# Nanobody variants against a Trm112 family protein

The target is a Trm112 family protein from the TACK group: MKYPTVDIIACPTCKYYPLNLKVFRETKVRAPSVTRKPFCEIFCALHNKYVIELTHIDCEECLTHDIVWGILCCPNCKEYYPIILGVPIMYPPYLRQNLRIKALLNIFTRKFRLDLANILCNT

The starting nanobody, numbered sequentially along its chain, is: DVQLVESGGGLVQPGGSLRLSCAASGRTISGENVGWFRQAPGKEREFVVAILGRDFKLDAVSLEGRFTISRDNAKNTVYLQINSLRPEDTAVYYCASEGEDPFGPVGSPEGYDYWGQGTLVTVSS

The two are predicted to dock like this:
């Protein structure tokens, strides 16, 4: 997942924007050329600020990051959405009873423990 | 060659504080999961605290927040601040770095590929 993904997503449960991103692991990758700065329209997740508040923008550096593990937290409804091997799991709670979704989320829970995820989003 | 070297262990009185260091070489540990573990005589290695990614911290609930991890990326070094030391904190303290396996559990030794030799902390009366 790239930091600019936060610019274009909202909470799938309550539609709140922007979500809070917490990064647990990332890798450095070769980024494409950036022809537009700011690259994001509304929210810069790299700096955790709205684009209109930025005085310094490094979108080329931003796009060299690839988020492997992390969590997206809704500050409104407190729901969490894990990032598993670069894929944000954007399912609201009522879809998580599906056995395939539960198995996917168990990968995250086994690695980081579920109780820790609840703590992360209530801060 | 990847090498982790712990330092800062020693003899401390109860209620004291100590800062341990873990210097890494052969690998940049910034952005990686780094954990501190400890092993008391006759016991298994136990999880103390970890730093995930840039600055996200996880600690063992049973340690009541007395252990604080930090990272200095310019020095490729991770620190463990131990406060309010108790005799039961007497152990060899190890730092460990997560390697290439993305699935290893953060709170268990199996989640870490690289280990230091350890530094002894002794808390006496």
């Amino acid at each position: 997942m790239k930091y600019p993904t936060v610019d274009i997503i909202a909470c799938p449960t309550c539609k709140y924007y922007p979500l809070n991103l917490k990064v647990f692991r990332e890798t450095k990758v070769r980024a494409p050329s950036v022809t537009r700065k700011p690259f994001c329209e509304i929210f810069c997740a790299l700096h955790n600020k709205y684009v209109i508040e930025l005085t310094h923008i490094d979108c080329e550096e931003c796009l060299t990051h690839d988020i492997v593990w992390g969590i997206l937290c809704c500050p409104n409804c407190k729901e969490y959405y894990p990032i598993i091997l670069g894929v944000p799991i954007m399912y609201p709670p009522y879809l998580r009873q599906n056995l395939r979704i539960k198995a996917l989320l168990n990968i995250f829970t086994r690695k980081f423990r579920l109780d820790l995820a609840n703590i992360l989003c209530n801060t | 060659d990847v090498q982790l070297v712990e330092s800062g262990g020693g003899l401390v009185q109860p209620g004291g504080s100590l800062r341990l260091s873990c210097a890494a070489s052969g690998r940049t540990i910034s952005g990686e999961n780094v954990g501190w573990f400890r092993q008391a005589p006759g016991k298994e290695r136990e999880f103390v605290v970890a730093i995930l990614g840039r600055d996200f911290k996880l600690d063992a609930v049973s340690l009541e927040g007395r252990f604080t991890i930090s990272r200095d990326n310019a020095k490729n070094t991770v620190y463990l601040q131990i406060n309010s030391l108790r005799p039961e904190d007497t152990a060899v303290y190890y730092c460990a770095s997560e390697g290439e396996d993305p699935f290893g559990p953060v709170g268990s030794p199996e989640g870490y590929d690289y280990w230091g030799q350890g530094t002894l902390v002794t808390v006496s009366s």

Every structure and binding outcome here comes from computational prediction, not measurement.

## 1. Leu52→Asn

The takeaway for Leu52→Asn is that predicted binding deteriorates sharply. In the starting design, this CDR2 leucine rests against the target's Phe24 and Phe112. With asparagine, the binder cannot be placed reliably, so there are no new contacts to inspect. A polar amide is presumably a poor partner for those aromatic rings.

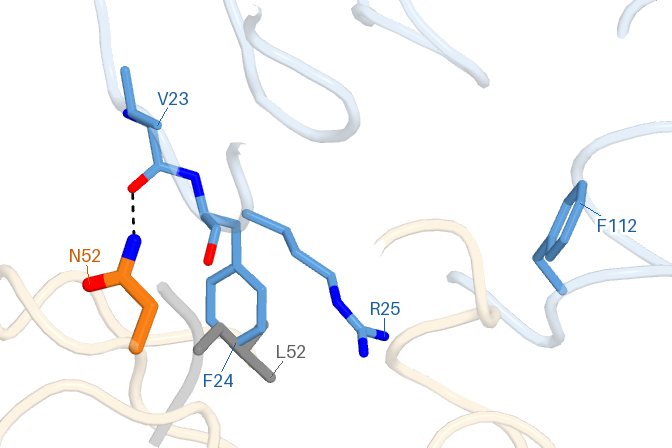
Leu52→Asn is shown with the old side chain in gray, the new one in orange, and target residues Val23, Phe24, Arg25 and Phe112 in blue. Only one of the repeated predictions is pictured each time, with dashes for its possible hydrogen bonds; only those that persist from model to model count as bonds in the text.

## 2. Thr28→Ser

Computed affinity following Thr28→Ser turns out essentially unchanged. Neither residue at this CDR1 position makes a lasting contact with the target, so the missing methyl group probably matters little. The binder's Phe56 picks up target Lys22, but the starting design remains the current lead.

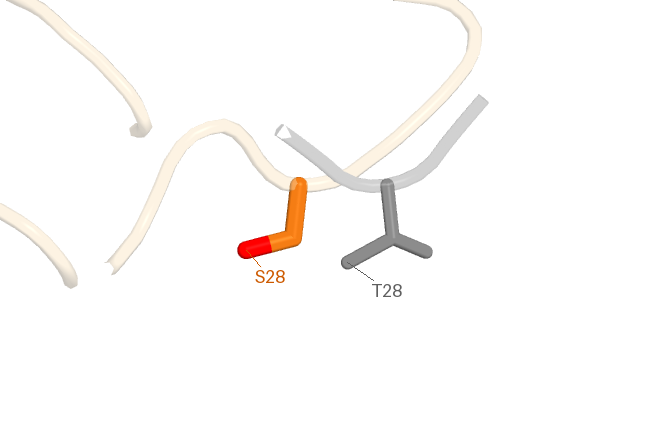
Thr28→Ser is shown with no target residue near enough to draw.

## 3. Gly31→Leu + Pro102→Ile

The predicted outcome for Gly31→Leu + Pro102→Ile, against the current lead, is a gain. In CDR1, Gly31 only grazes the target's Phe24 and Arg25, whereas leucine makes a backbone hydrogen bond to Arg25 and lies against Glu26. In CDR3, Ile102 keeps the proline's backbone hydrogen bonds to target Trp69 and Lys111.

The binder's Glu32 also settles onto Arg25, while its Phe103 leaves target Ile107. Fuller coverage of the target strand around Arg25 may explain the gain, but the swaps arrive together and neither can take the credit. Both are carried forward.

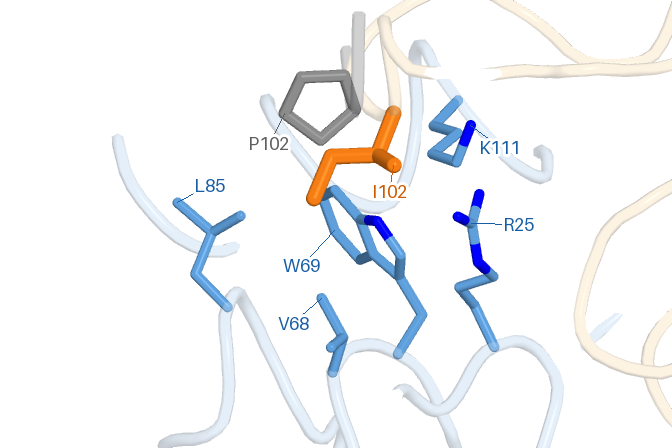
Pro102→Ile is shown with target Arg25, Val68, Trp69, Leu85 and Lys111.

## 4. Arg54→Trp

If Arg54→Trp is introduced, the predicted verdict is severe impairment. This CDR2 arginine only brushes the target's Tyr3, Val23 and Leu46, yet the tryptophan variant has no dependable binding geometry. Such light contacts don't explain the result, though a rigid indole may not fit where a flexible, charged chain does.

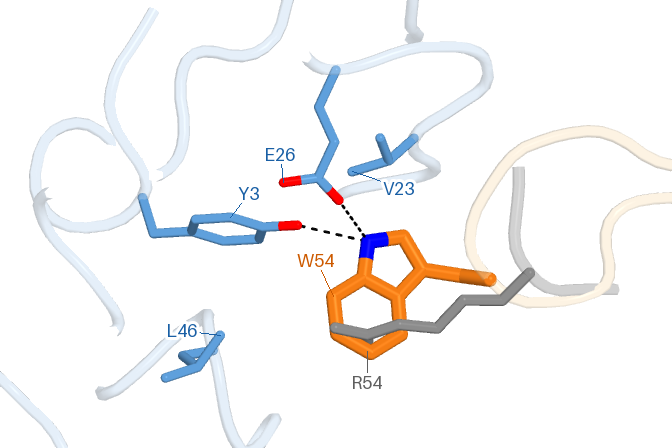
Arg54→Trp is shown with target Tyr3, Val23, Glu26 and Leu46.

## 5. Gly53→Asn

Gly53→Asn is expected to leave the binder holding the target less tightly. The hydrogen bond between this CDR2 backbone and that of target Phe24 survives, and the new side chain lies against Phe24 and Glu26. The binder's Arg54 even gains a hydrogen bond to target Tyr3 and a salt bridge with Glu26, although its Glu32 comes off Arg25. The added contacts don't pay, perhaps because the loop needs glycine's conformational freedom to sit comfortably against the strand.

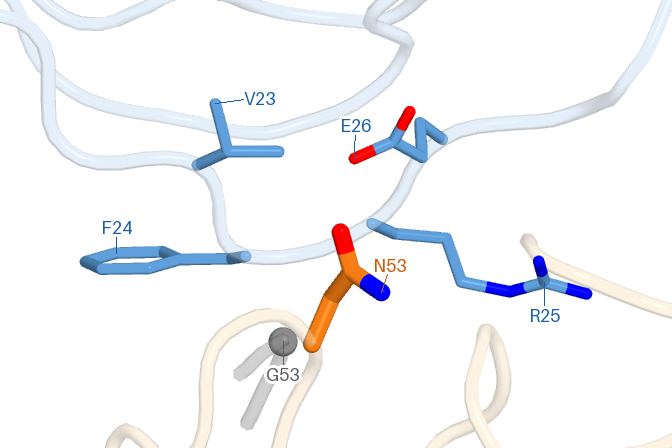
Gly53→Asn is shown with target Val23, Phe24, Arg25 and Glu26.

## 6. Phe56→Ile

For Phe56→Ile, the takeaway is that modelled binding improves. The CDR2 phenylalanine touches the target's Phe24 and Leu120, and isoleucine keeps both while adding Lys22. Nearby, the binder's Leu58 now packs against target Arg113, and its Asp59 makes a backbone hydrogen bond to the same residue. The binder's Leu31 also reaches target Lys28.

My reading is that a compact, branched side chain fills this hydrophobic spot while letting the rest of CDR2 settle closer. Ile56 joins the current lead.

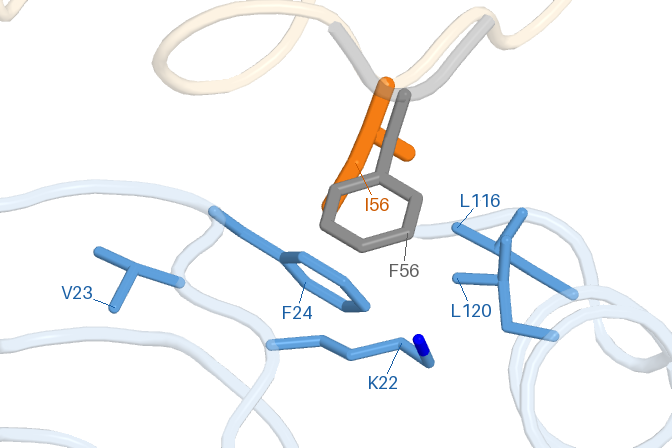
Phe56→Ile is shown with target Lys22, Val23, Phe24, Leu116 and Leu120.

## 7. Thr28→Ser

Predicted affinity following Thr28→Ser, now on the Ile56 background, is about the same. The position still has no stable partner. Around target Arg25, the binder loses Glu32's packing but also the like-charge approach of Arg27, and these may offset each other. Threonine stays.

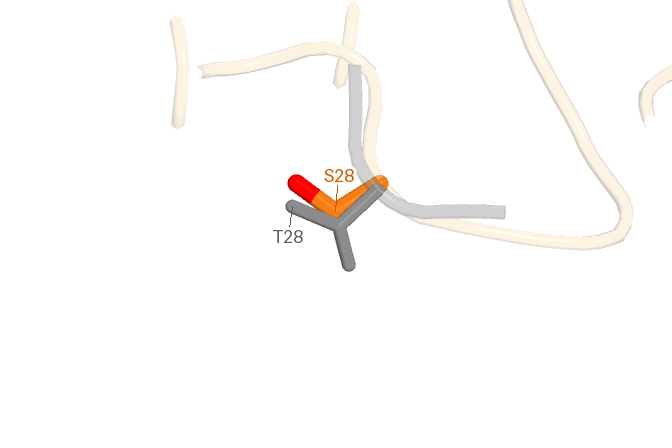
Thr28→Ser is shown without target residues, as none lies close enough.

## 8. Phe103→Ile

Set against the current lead, the computed outcome for Phe103→Ile is a wash. The CDR3 phenylalanine sits on target Leu85, while isoleucine only skims Trp69, Leu85 and Lys111. That suggests the ring's packing contributes little. The swap is not kept.

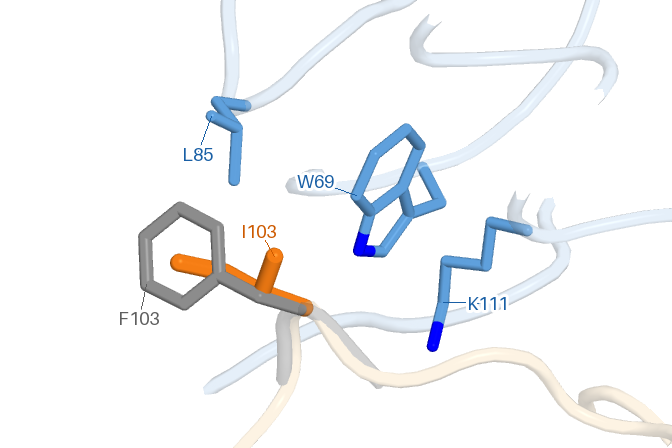
Phe103→Ile is shown with target Trp69, Leu85 and Lys111.

## 9. Leu52→Met + Gly104→Asp

With Leu52→Met + Gly104→Asp introduced, the modelled verdict is impairment. Methionine still contacts the target's Phe24 and Phe112, and Asp104 in CDR3 keeps the glycine's backbone hydrogen bond to Lys111. The losses lie elsewhere: the binder's Leu58 leaves target Leu116, Asp59 loses its salt bridge with target Arg113, and Leu31 leaves target Lys28. CDR2 may be seated less well, but this variant cannot tell us which swap is responsible.

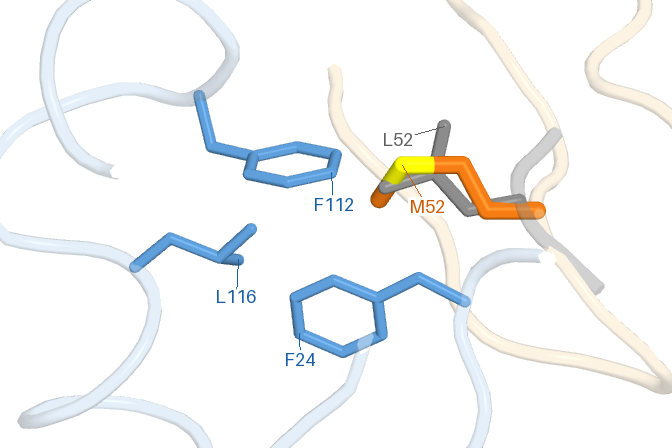
Leu52→Met is shown with target Phe24, Phe112 and Leu116.

## 10. Ile56→Met

Ile56→Met is predicted to leave the binder holding the target far less tightly. Methionine retains the target's Lys22 and Phe24 but misses Leu120, which both isoleucine and phenylalanine reach. Target Arg113 also loses its packing with the binder's Leu58, along with its hydrogen bond and salt bridge to Asp59. Hydrophobicity alone seems insufficient here, and a flexible, unbranched chain may brace the loop poorly.

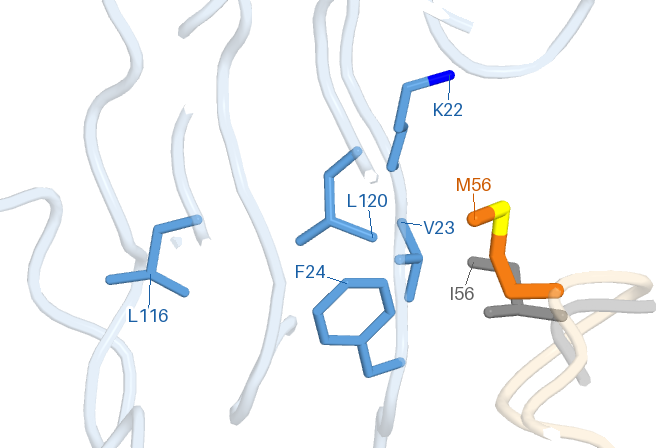
Ile56→Met is shown with target Lys22, Val23, Phe24, Leu116 and Leu120.

## 11. Asn33→Val

The takeaway for Asn33→Val is that computed binding improves. The CDR1 asparagine hovers near the target's Phe24, Arg25, Lys111 and Phe112 without engaging them firmly. Valine packs against Arg25, and the other contacts hold. Arginine has a hydrocarbon stem beneath its charged tip, and a small nonpolar group probably suits that surface better than an underused amide. Val33 goes into the current lead.

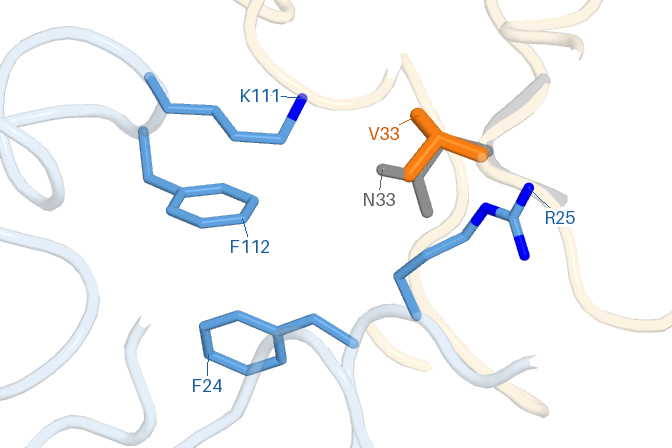
Asn33→Val is shown with target Phe24, Arg25, Lys111 and Phe112.

## 12. Glu32→Tyr

Modelled affinity following Glu32→Tyr turns out much lower. Both side chains at this CDR1 position lie against target Arg25, but CDR3 loses Glu98's salt bridge to target Lys111 and Gly99's backbone hydrogen bond to Arg25. New packing of the binder's Phe103 on target Trp69 and Ile107 does not compensate, nor does the retreat of its Arg27 from Arg25. Tyrosine removes a negative charge beside a basic patch, and its bulk may also disturb CDR3.

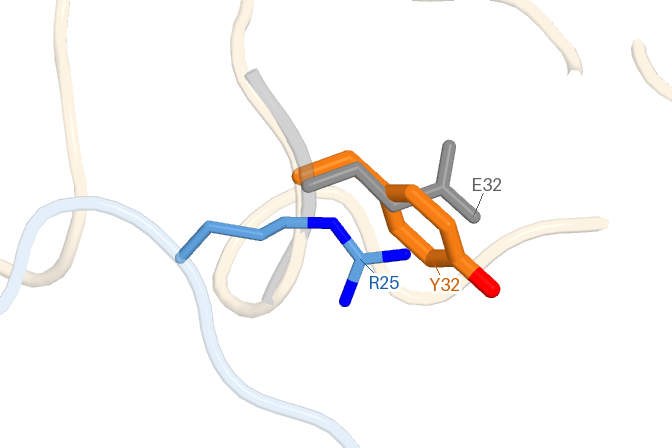
Glu32→Tyr is shown with target Arg25.

## 13. Pro105→Ile

For Pro105→Ile, the predicted outcome relative to the current lead is a wash. The CDR3 proline only glances off the target's Arg110 and Lys111, while isoleucine packs properly against Arg110. That contact may be too peripheral to count for much, and proline stays.

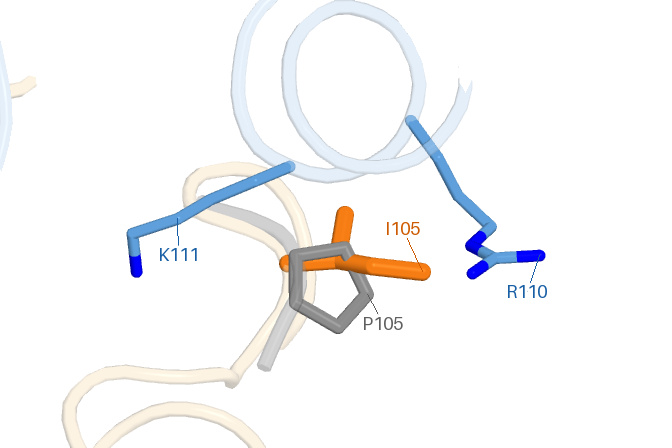
Pro105→Ile is shown with target Arg110 and Lys111.

## 14. Val33→Tyr + Pro105→Gln

If Val33→Tyr + Pro105→Gln is introduced, the computed verdict is impairment. Tyr33 trades valine's packing on target Arg25 for a hydrogen bond to Lys111, and Gln105 hydrogen-bonds to the backbone of target Arg110. The binder's Glu98 gains packing on Arg25 but loses its salt bridge to Lys111, and Gly99 loses its bond to Arg25.

The same bonds break with Tyr32, so I suspect a large ring in this part of CDR1 crowds CDR3. Still, Gln105 is not tested alone and may share the blame.

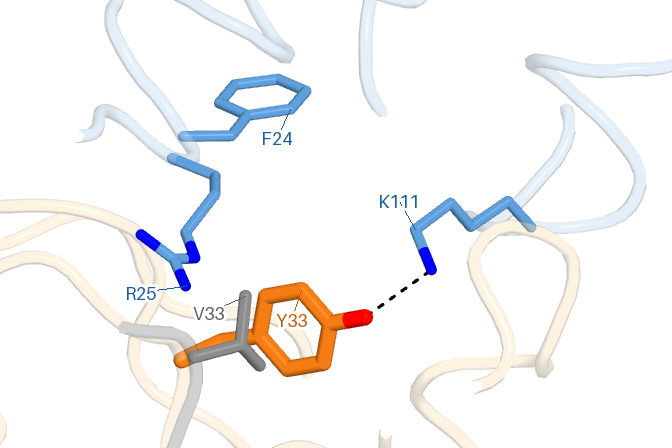
Val33→Tyr is shown with target Phe24, Arg25 and Lys111.

## 15. Gly104→Glu

Gly104→Glu is expected to leave the binder holding the target about as tightly. The backbone hydrogen bond to target Lys111 persists, and the new carboxylate finds no partner. Elsewhere, the binder's Glu32 forms a salt bridge with target Arg25 and its Pro105 meets target Arg110, without a clear benefit. The current lead keeps glycine.

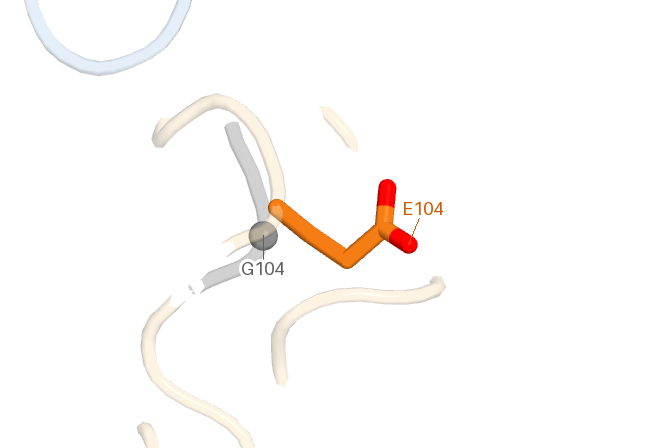
Gly104→Glu is shown with no target residue within drawing range.

## 16. Gly104→Phe

For Gly104→Phe, the takeaway is that predicted binding holds steady. Again the backbone bond to target Lys111 remains. The binder's Ile102 shifts from target Val68 to Trp69, while Glu32 and Val61 come off the target's Arg25 and Arg113, respectively. Since both an acid and an aromatic ring are tolerated, the side chain probably points away from the interface. This swap is not kept.

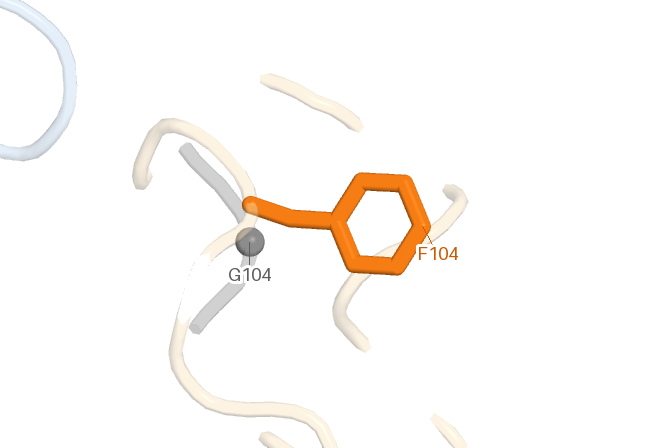
Gly104→Phe is shown with no target residue close enough to appear.

## 17. Leu52→Ile

Computed affinity following Leu52→Ile turns out lower. Isoleucine still touches the target's Phe24 and Phe112, but its neighbours rearrange. Target Leu116 exchanges the binder's Leu58 for Ile56, and target Arg113 loses both the Asp59 salt bridge and its packing with framework Val61.

The Leu58 contact and that salt bridge also disappear in the Met52 variant. Leucine's particular shape seems to position the downstream loop, and moving the branch closer to the backbone may be enough to upset it.

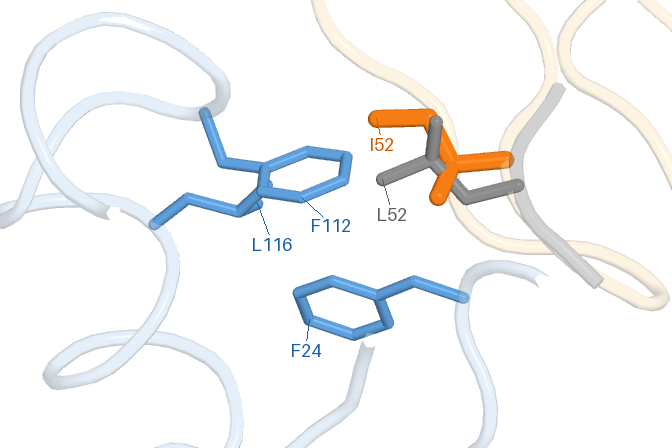
Leu52→Ile is shown with target Phe24, Phe112 and Leu116.

## The best design and what the target wants

The best design is variant 11, which carries Gly31→Leu + Asn33→Val + Phe56→Ile + Pro102→Ile. It is predicted to bind far better than the start, with a confidently modelled interface.

Its sequence is: DVQLVESGGGLVQPGGSLRLSCAASGRTISLEVVGWFRQAPGKEREFVVAILGRDIKLDAVSLEGRFTISRDNAKNTVYLQINSLRPEDTAVYYCASEGEDIFGPVGSPEGYDYWGQGTLVTVSS

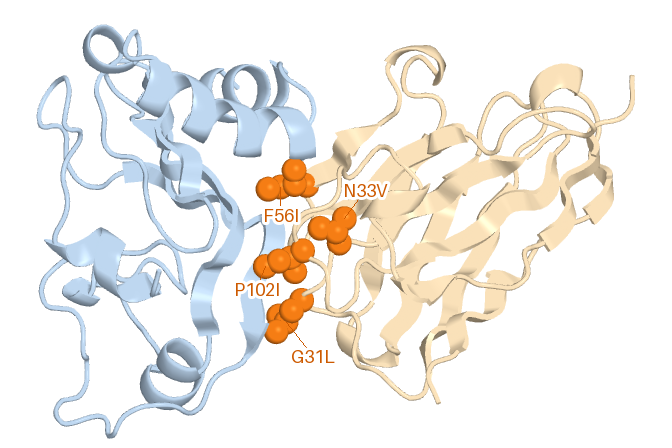
The final complex is shown with the target in pale blue, the binder in pale orange, and side chains that differ from the start as orange spheres.

The predictions favor precisely shaped aliphatic side chains in CDR2. Leu52 covers the target's Phe24 and Phe112, Ile56 spans Phe24 and Leu120, and Leu58 meets Phe112, Arg113 and Leu116. Glycine at binder position 53 pairs with the Phe24 backbone, while Asp59 and Val61 hold target Arg113.

Around the target's Arg25 and Lys111, they favor modest nonpolar groups together with acidic ones. The binder's Glu32, Val33 and Ile102 pack against Arg25, and Leu31 extends over target Glu26, Thr27, Lys28 and His65. In CDR3, Glu98 forms salt bridges with both basic residues, Gly99 makes a backbone hydrogen bond to Arg25, and Ile102, Gly104 and Val106 do so to Lys111. Binder positions 28, 103, 104 and 105 tolerate the single swaps tried, without clear gain.

The predictions argue against asparagine or isoleucine at binder position 52, asparagine at 53, tryptophan at 54, methionine at 56, and tyrosine at 32 or, less certainly, 33. Above all, they favor preserving the network around the target's Arg25, Lys111 and Arg113, since new contacts gained at its expense tend not to pay.